Scientist: The surface this nanobody covers on its target, a DUF2200 domain-containing protein, is a patch of helices and neighbouring loops.

The target sequence is: MARPHIFKTSFASIYPHYIAKAEKKGRSQSEVDQIIQWLTGYTEEALQSVIDAEIDFETFFSEAPSLNPNRELIQGVVCGVRVETVDDPTMKEIRYLDKLIDELAKGKAMSQILRSSS

The starting binder is: EVQLVESGGGLVQPGGSLRLSCAASGRSVDDLAMAWYRQAPGKGRELVAGILGIVITYYADSVKGRFTISRDNAKNTLYLQMNSLRPEDTAVYYCAAAEVIDDEYEGLRESAFDYWGQGTLVTVSS

Predicted complex (target, then binder):
Amino acid sequence: MARPHIFKTSFASIYPHYIAKAEKKGRSQSEVDQIIQWLTGYTEEALQSVIDAEIDFETFFSEAPSLNPNRELIQGVVCGVRVETVDDPTMKEIRYLDKLIDELAKGKAMSQILRSSS
Amino acid sequence: EVQLVESGGGLVQPGGSLRLSCAASGRSVDDLAMAWYRQAPGKGRELVAGILGIVITYYADSVKGRFTISRDNAKNTLYLQMNSLRPEDTAVYYCAAAEVIDDEYEGLRESAFDYWGQGTLVTVSS
């Protein structure tokens, strides 16, 4: 069975793909950045540092300043993967990000994407 | 239902390139887990490449660096770009899809995919 190598892939090499998917649907890089910052607690400056240092995806999430507890409200399917049933903790964080970017590309409002408990 | 039709197979010399296409209907390729499998004569069907999610791709070790899986939503088509082809790549290539895969670490098993195309033959011969 082939193994996913995404954990050791740099966040910087993947980040343009998220931007491209959003922009193809008329959404902005700023909105992608807001999603990432909401999910992980990285500031704009810290996110740029991660990109510049080519930090891998596994490290990106393990060293996230503050994973948003409201990310646990994210449910549903993204490209064939049901997010809430993903077992590996690191893959689950990646799938949360995938799901939110998919919602952005499908036209969902930022207020709906950035989950709140109240 | 989801229907998958492969095309692009043929005879090619070692070192050559081919691009396989898998036209999907019934669902958007953007909403499916999708993969390419191949079956060489006398062997079981094996995973070649998969795409699960927006950016997450998987490749068999034997094809890494030579093959690229991709999607085109406008054409609702999955592609496999095969470069630097070798005689060992000779096989029938199948497109596979699933609407939901719940266990992605085990989910690239052949049994995880509900929809299959009829296959397209790739022959790499010197």

Colleague: All structures and binding outcomes here are computed predictions, with no assay behind them. Numbering runs sequentially along each chain, not by an antibody scheme.

Scientist: In what direction, if any, would threonine in place of the binder's Ala33 move binding?

Colleague: Sharply downward, by prediction. In CDR1, Ala33 makes a backbone hydrogen bond with target Cys79 and rests against target Gly80. The variant finds no reliable pose, suggesting too little room for a branched side chain.

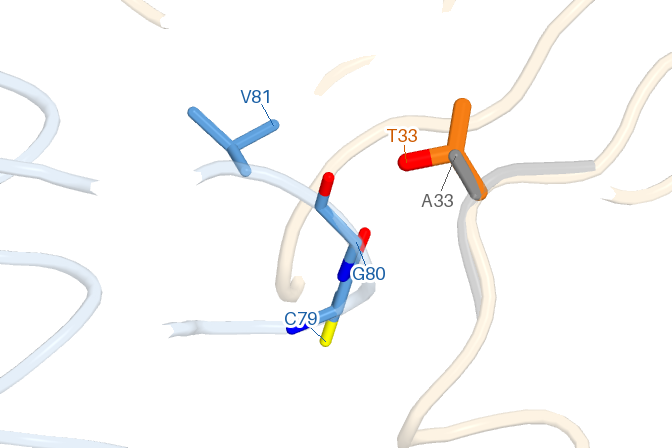
Threonine (orange) in place of Ala33 (gray), overlaid on the earlier pose, with target Cys79, Gly80 and Val81 in blue. Dashes in these pictures mark polar contacts in a single prediction; only those that persist from model to model count as bonds in the text.

Scientist: Does asparagine in place of Ile54 compromise recognition?

Colleague: Yes, predicted recognition suffers badly. This CDR2 isoleucine nestles among target Tyr18, Lys21, Asp98, Ile101 and Asp102. Polar asparagine probably cannot supply that packing, and no convincing complex forms.

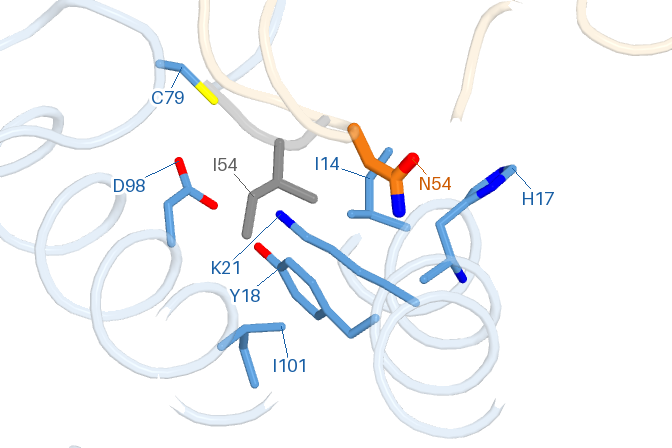
Asparagine in place of Ile54, near target Tyr18, Lys21, Asp98 and Ile101.

Scientist: Should a candidate with tyrosine in place of Gly53, phenylalanine in place of Ile54 and asparagine in place of binder Ile101 bind worse than the incumbent, our best design so far?

Colleague: Yes, it is expected to be far worse, with no dependable pose. Two aromatic rings may crowd CDR2 against the target, but binder Ile101 in CDR3 also has a backbone bond with target Gly80 at stake, so the cause is unresolved.

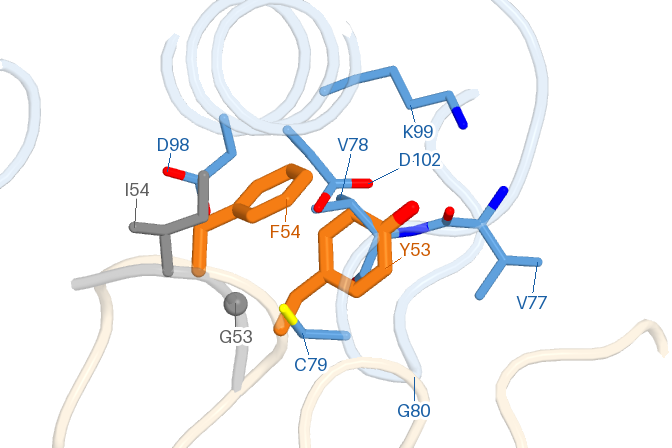
Tyrosine and phenylalanine in place of Gly53 and Ile54, overlaid on the earlier pose near target Cys79 and Asp98.

Scientist: Is binding lost with arginine in place of Asp30, leucine in place of binder Ile101 and valine in place of Glu106?

Colleague: Yes, modelled binding declines steeply, and the pose becomes uncertain. Asp30 in CDR1 forms a salt bridge with target Lys21, which arginine would plausibly repel, though the other replacements may contribute.

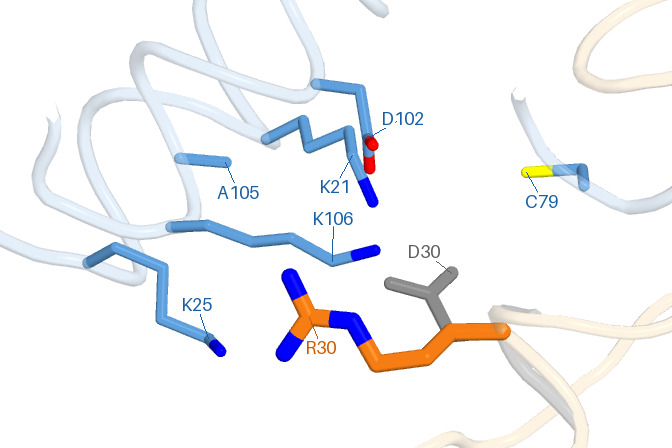
Arginine in place of Asp30, overlaid on the earlier pose near target Lys21, Lys25 and Lys106.

Scientist: Which way, if any, would leucine in place of Glu106 move binding?

Colleague: Upward, as predicted, making this the incumbent. Neither side chain holds a steady target contact from this CDR3 position, and binder Ile56 loses touch with target Ile6, so the contacts don't explain the gain.

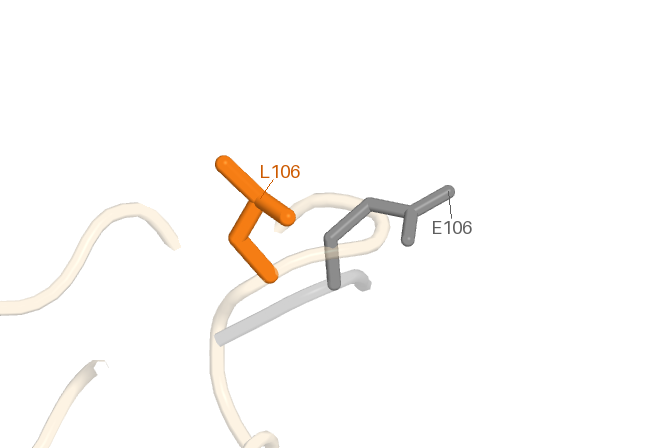
Leucine in place of Glu106, with the old binder overlaid on the new pose.

Scientist: Does glutamate in place of binder Asp102 compromise recognition?

Colleague: Yes, computed recognition is weaker. In CDR3, the aspartate only grazes target Thr85, whereas glutamate makes a backbone hydrogen bond to it. That leaves the decline unexplained.

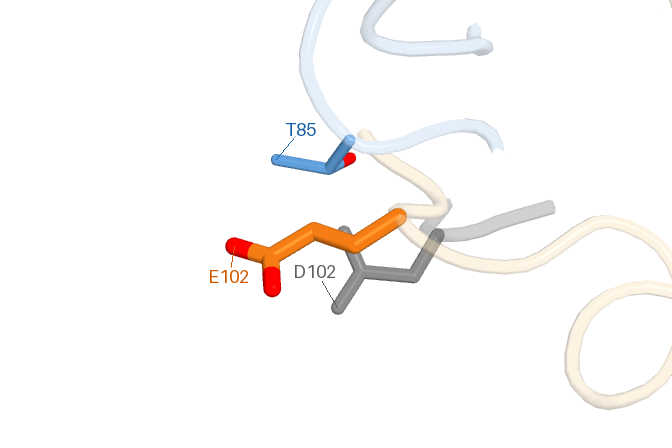
Glutamate in place of binder Asp102, beside target Thr85.

Scientist: Should phenylalanine in place of Leu52, with tyrosine in place of Val55, bind worse than the incumbent?

Colleague: No, it is predicted to be about the same, so the incumbent stays. In CDR2, position 52 loses packing against target Val81 but keeps its backbone bond to target Arg95. Position 55 loses target Tyr18 while retaining target Ile14 and His17.

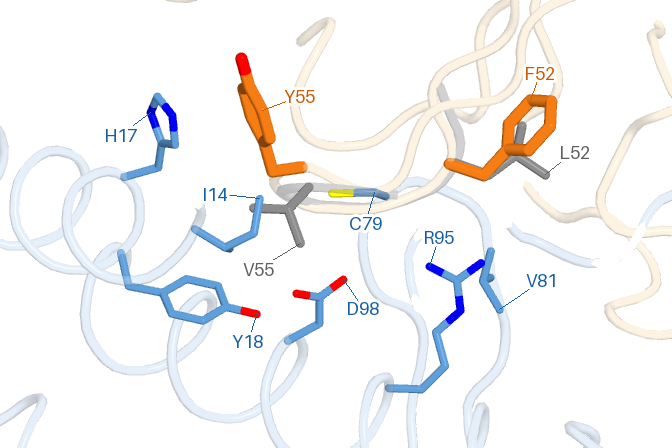
Phenylalanine and tyrosine in place of Leu52 and Val55, near target Ile14, His17, Tyr18 and Val81.

Scientist: Is binding lost with arginine in place of Glu99 and histidine in place of Glu104?

Colleague: No, predicted binding improves, and both CDR3 replacements carry forward. Glu104 sits near target Asp87, and histidine trades that likely repulsion for a hydrogen bond. Position 99 barely reaches the target either way, while binder Asp102 gains a salt bridge with target Arg82. Charge relief is plausible, but neither replacement is tested alone.

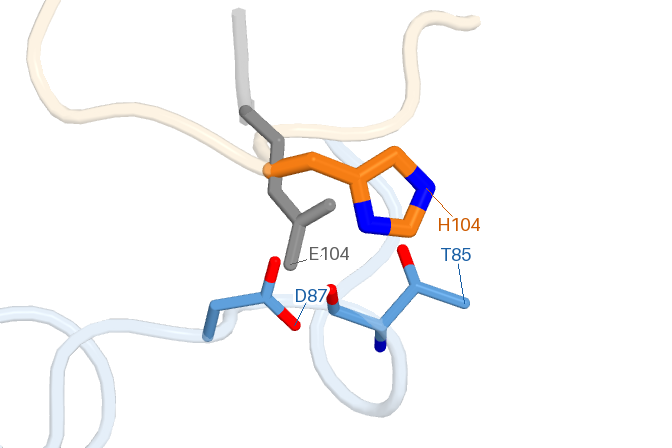
Histidine in place of Glu104, beside target Thr85 and Asp87.

Scientist: In what direction, if any, would leucine in place of Asp30, with aspartate in place of both Leu32 and Leu106, move binding?

Colleague: Far downward, in the prediction. The salt bridge to target Lys21 disappears, and all three new residues merely brush the target. Backbone bonds to the target loop around Gly80 also rearrange, suggesting a shifted fit.

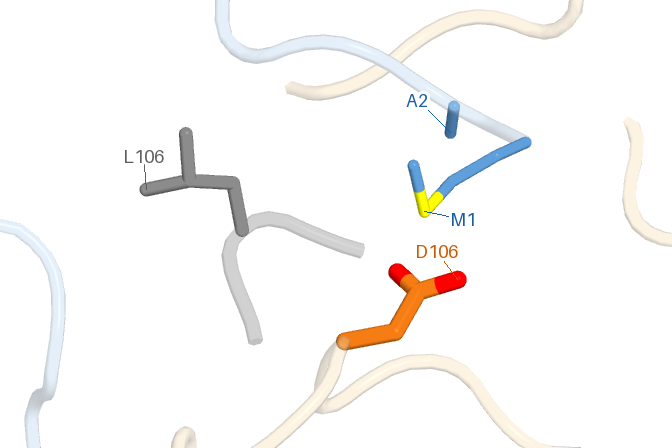
Aspartate in place of Leu106, near target Met1 and Ala2, with the old binder overlaid on the new pose.

Scientist: Does glutamate in place of Gly53 compromise recognition?

Colleague: Yes, severely, as modelled. Glycine lies close to target Cys79, Arg95 and Asp98, and the variant has no trustworthy pose. Glutamate probably crowds this spot and may repel that aspartate.

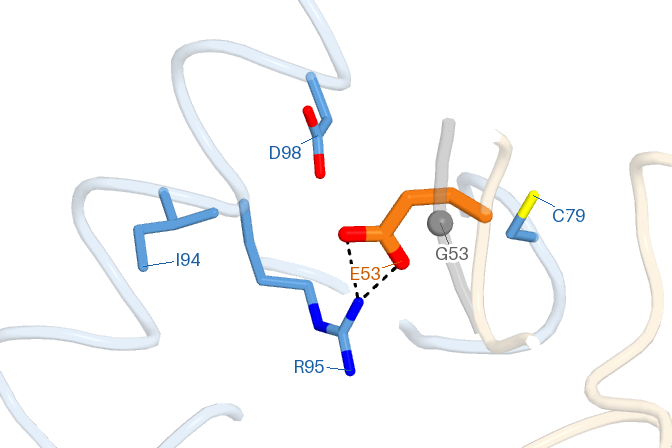
Glutamate in place of Gly53, near target Cys79, Arg95 and Asp98.

Scientist: Should the candidate with alanine in place of Leu52 bind worse than the incumbent?

Colleague: No, expected binding is about the same, and the incumbent stands. Packing against target Val81 goes while the backbone bond to target Arg95 survives, so the leucine side chain appears dispensable.

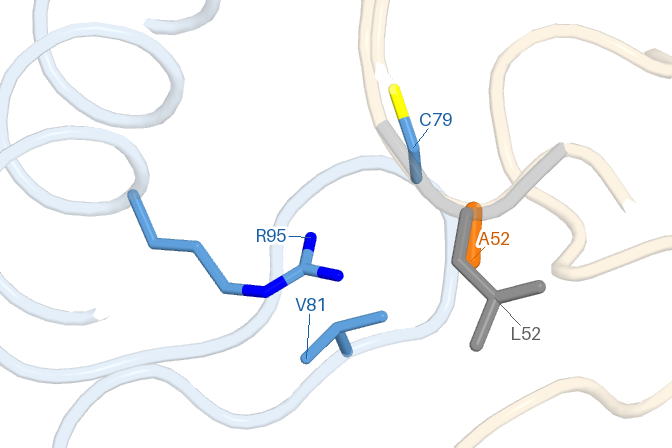
Alanine in place of Leu52, near target Cys79, Val81 and Arg95.

Scientist: Is binding lost with serine in place of Asp30, tryptophan in place of Leu52 and tyrosine in place of Val55?

Colleague: Yes, predicted binding falls greatly. Tryptophan keeps leucine's contacts, but serine forfeits the bridge to target Lys21, tyrosine loses target Tyr18, and CDR3 loses bonds to target Arg82. No single replacement can take the blame.

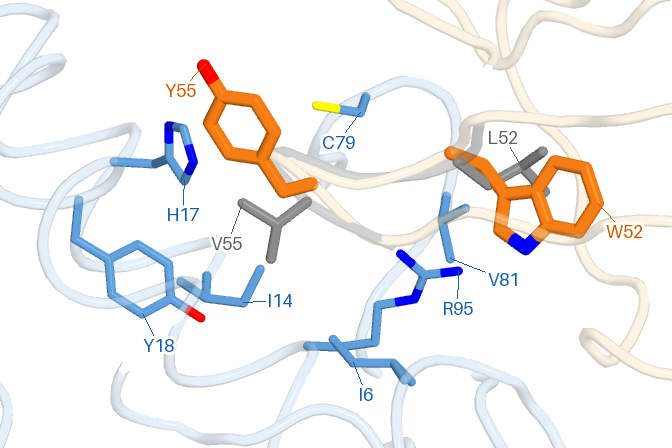
Tryptophan and tyrosine in place of Leu52 and Val55, near target His17, Tyr18, Val81 and Arg95.

Scientist: Which way, if any, would methionine in place of Leu52 move binding?

Colleague: Neither way; modelled binding stays put, as does the incumbent. Methionine, similarly hydrophobic, preserves the contacts with target Val81 and Arg95.

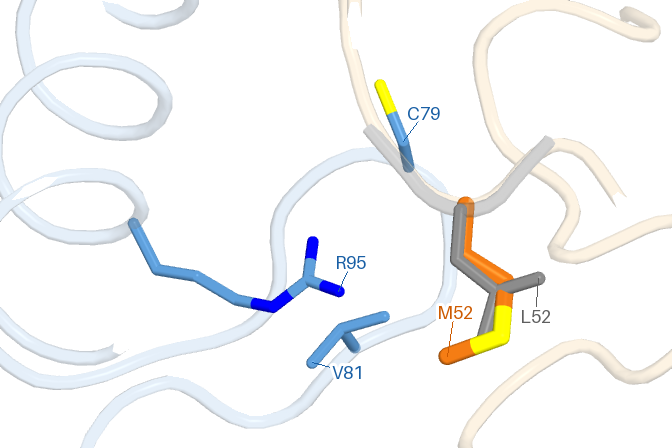
Methionine in place of Leu52, near target Cys79, Val81 and Arg95.

Scientist: Do alanine in place of Leu52, glutamate in place of binder Asp102 and asparagine in place of Tyr105 compromise recognition?

Colleague: No, predicted recognition improves, and all three join the incumbent. In CDR3, Tyr105 has no steady partner, whereas asparagine makes a backbone hydrogen bond to target Asp87. Glutamate gives up the bridge to target Arg82 and, along with binder His104, leans on target Thr85. Alone, the alanine is neutral and the glutamate harms an earlier incumbent, so the gain may come from asparagine or the combination.

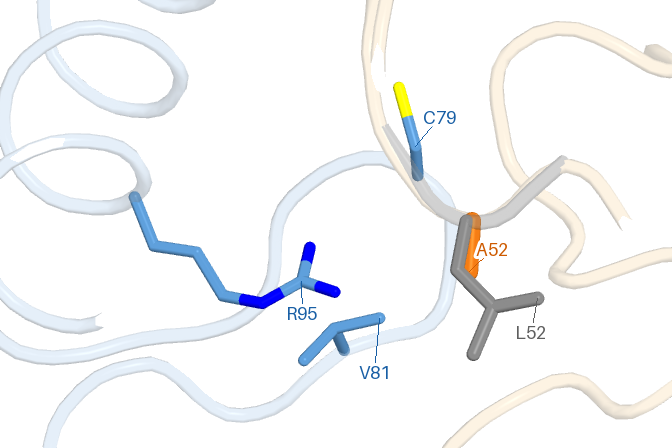
Alanine in place of Leu52 in this candidate, near target Cys79, Val81 and Arg95.

Scientist: Should tyrosine in place of Val55, with threonine in place of Ile56, bind worse than the incumbent?

Colleague: Yes, it is computed to be worse. Tyrosine again loses target Tyr18, and the smaller, more polar threonine loses target Ile94. Together they probably weaken CDR2's hydrophobic packing.

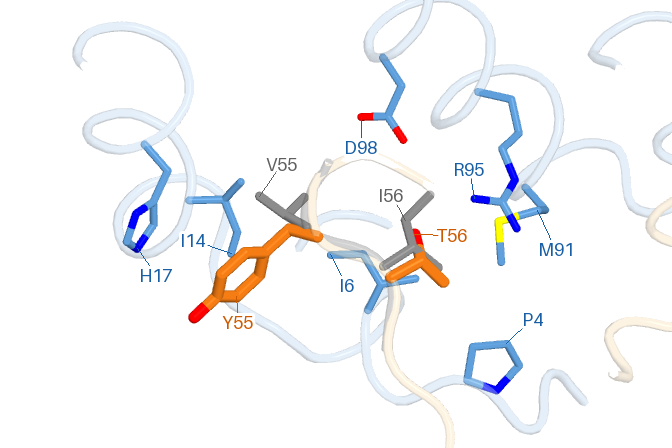
Tyrosine and threonine in place of Val55 and Ile56, near target Ile6, Ile14, His17 and Met91.

Scientist: Is binding lost with lysine in place of Ile54 and histidine in place of Val100?

Colleague: Yes, predicted binding drops heavily, leaving no credible pose. Lysine would likely bury a charge where isoleucine fits against the target helices, although disturbing Val100's contact from CDR3 to target Val77 may also matter.

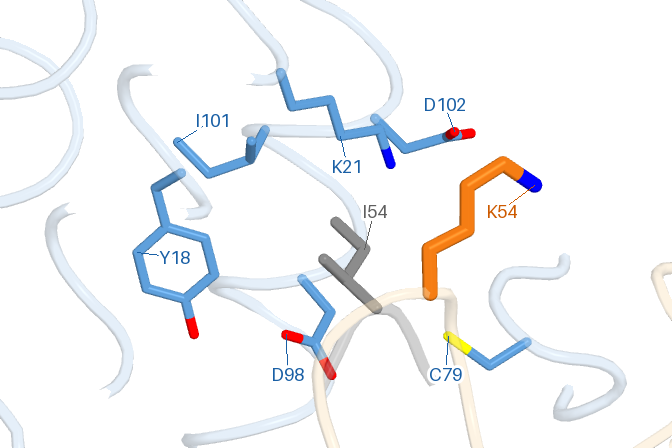
Lysine in place of Ile54, near target Tyr18, Lys21, Asp98 and Ile101.

Scientist: Which design comes out best overall?

Colleague: The one carrying Ala52, Arg99, Glu102, His104, Asn105 and Leu106. It is predicted to bind far better than the starting design, with a confidently modelled interface.

Its sequence is: EVQLVESGGGLVQPGGSLRLSCAASGRSVDDLAMAWYRQAPGKGRELVAGIAGIVITYYADSVKGRFTISRDNAKNTLYLQMNSLRPEDTAVYYCAAARVIEDHNLGLRESAFDYWGQGTLVTVSS

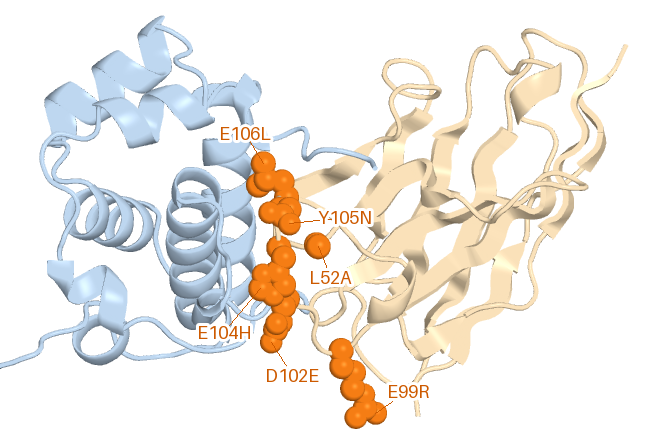
The final complex, with the target pale blue, the binder pale orange and the replaced side chains as orange spheres.

Scientist: What does this target want from a binder?

Colleague: The predictions favor aliphatic side chains at binder positions 54 to 56 against the target helices, especially Ile54, and small residues at Ala33 and Gly53. Binder Ala33 and Ile101 hold the target's Cys79 to Arg82 loop through backbone bonds, while position 52 tolerates varied sizes. They also favor keeping Asp30 opposite target Lys21, although it is only ever replaced alongside other residues.

In CDR3, they favor combinations that put hydrogen-bonding His104 and Asn105 by target Asp87, plus Leu106, which in the final complex settles against target Pro4, Phe7, Asp88 and Met91. They argue against added bulk at binder positions 33 and 53, polarity or charge at 54, and probably an acid facing target Asp87.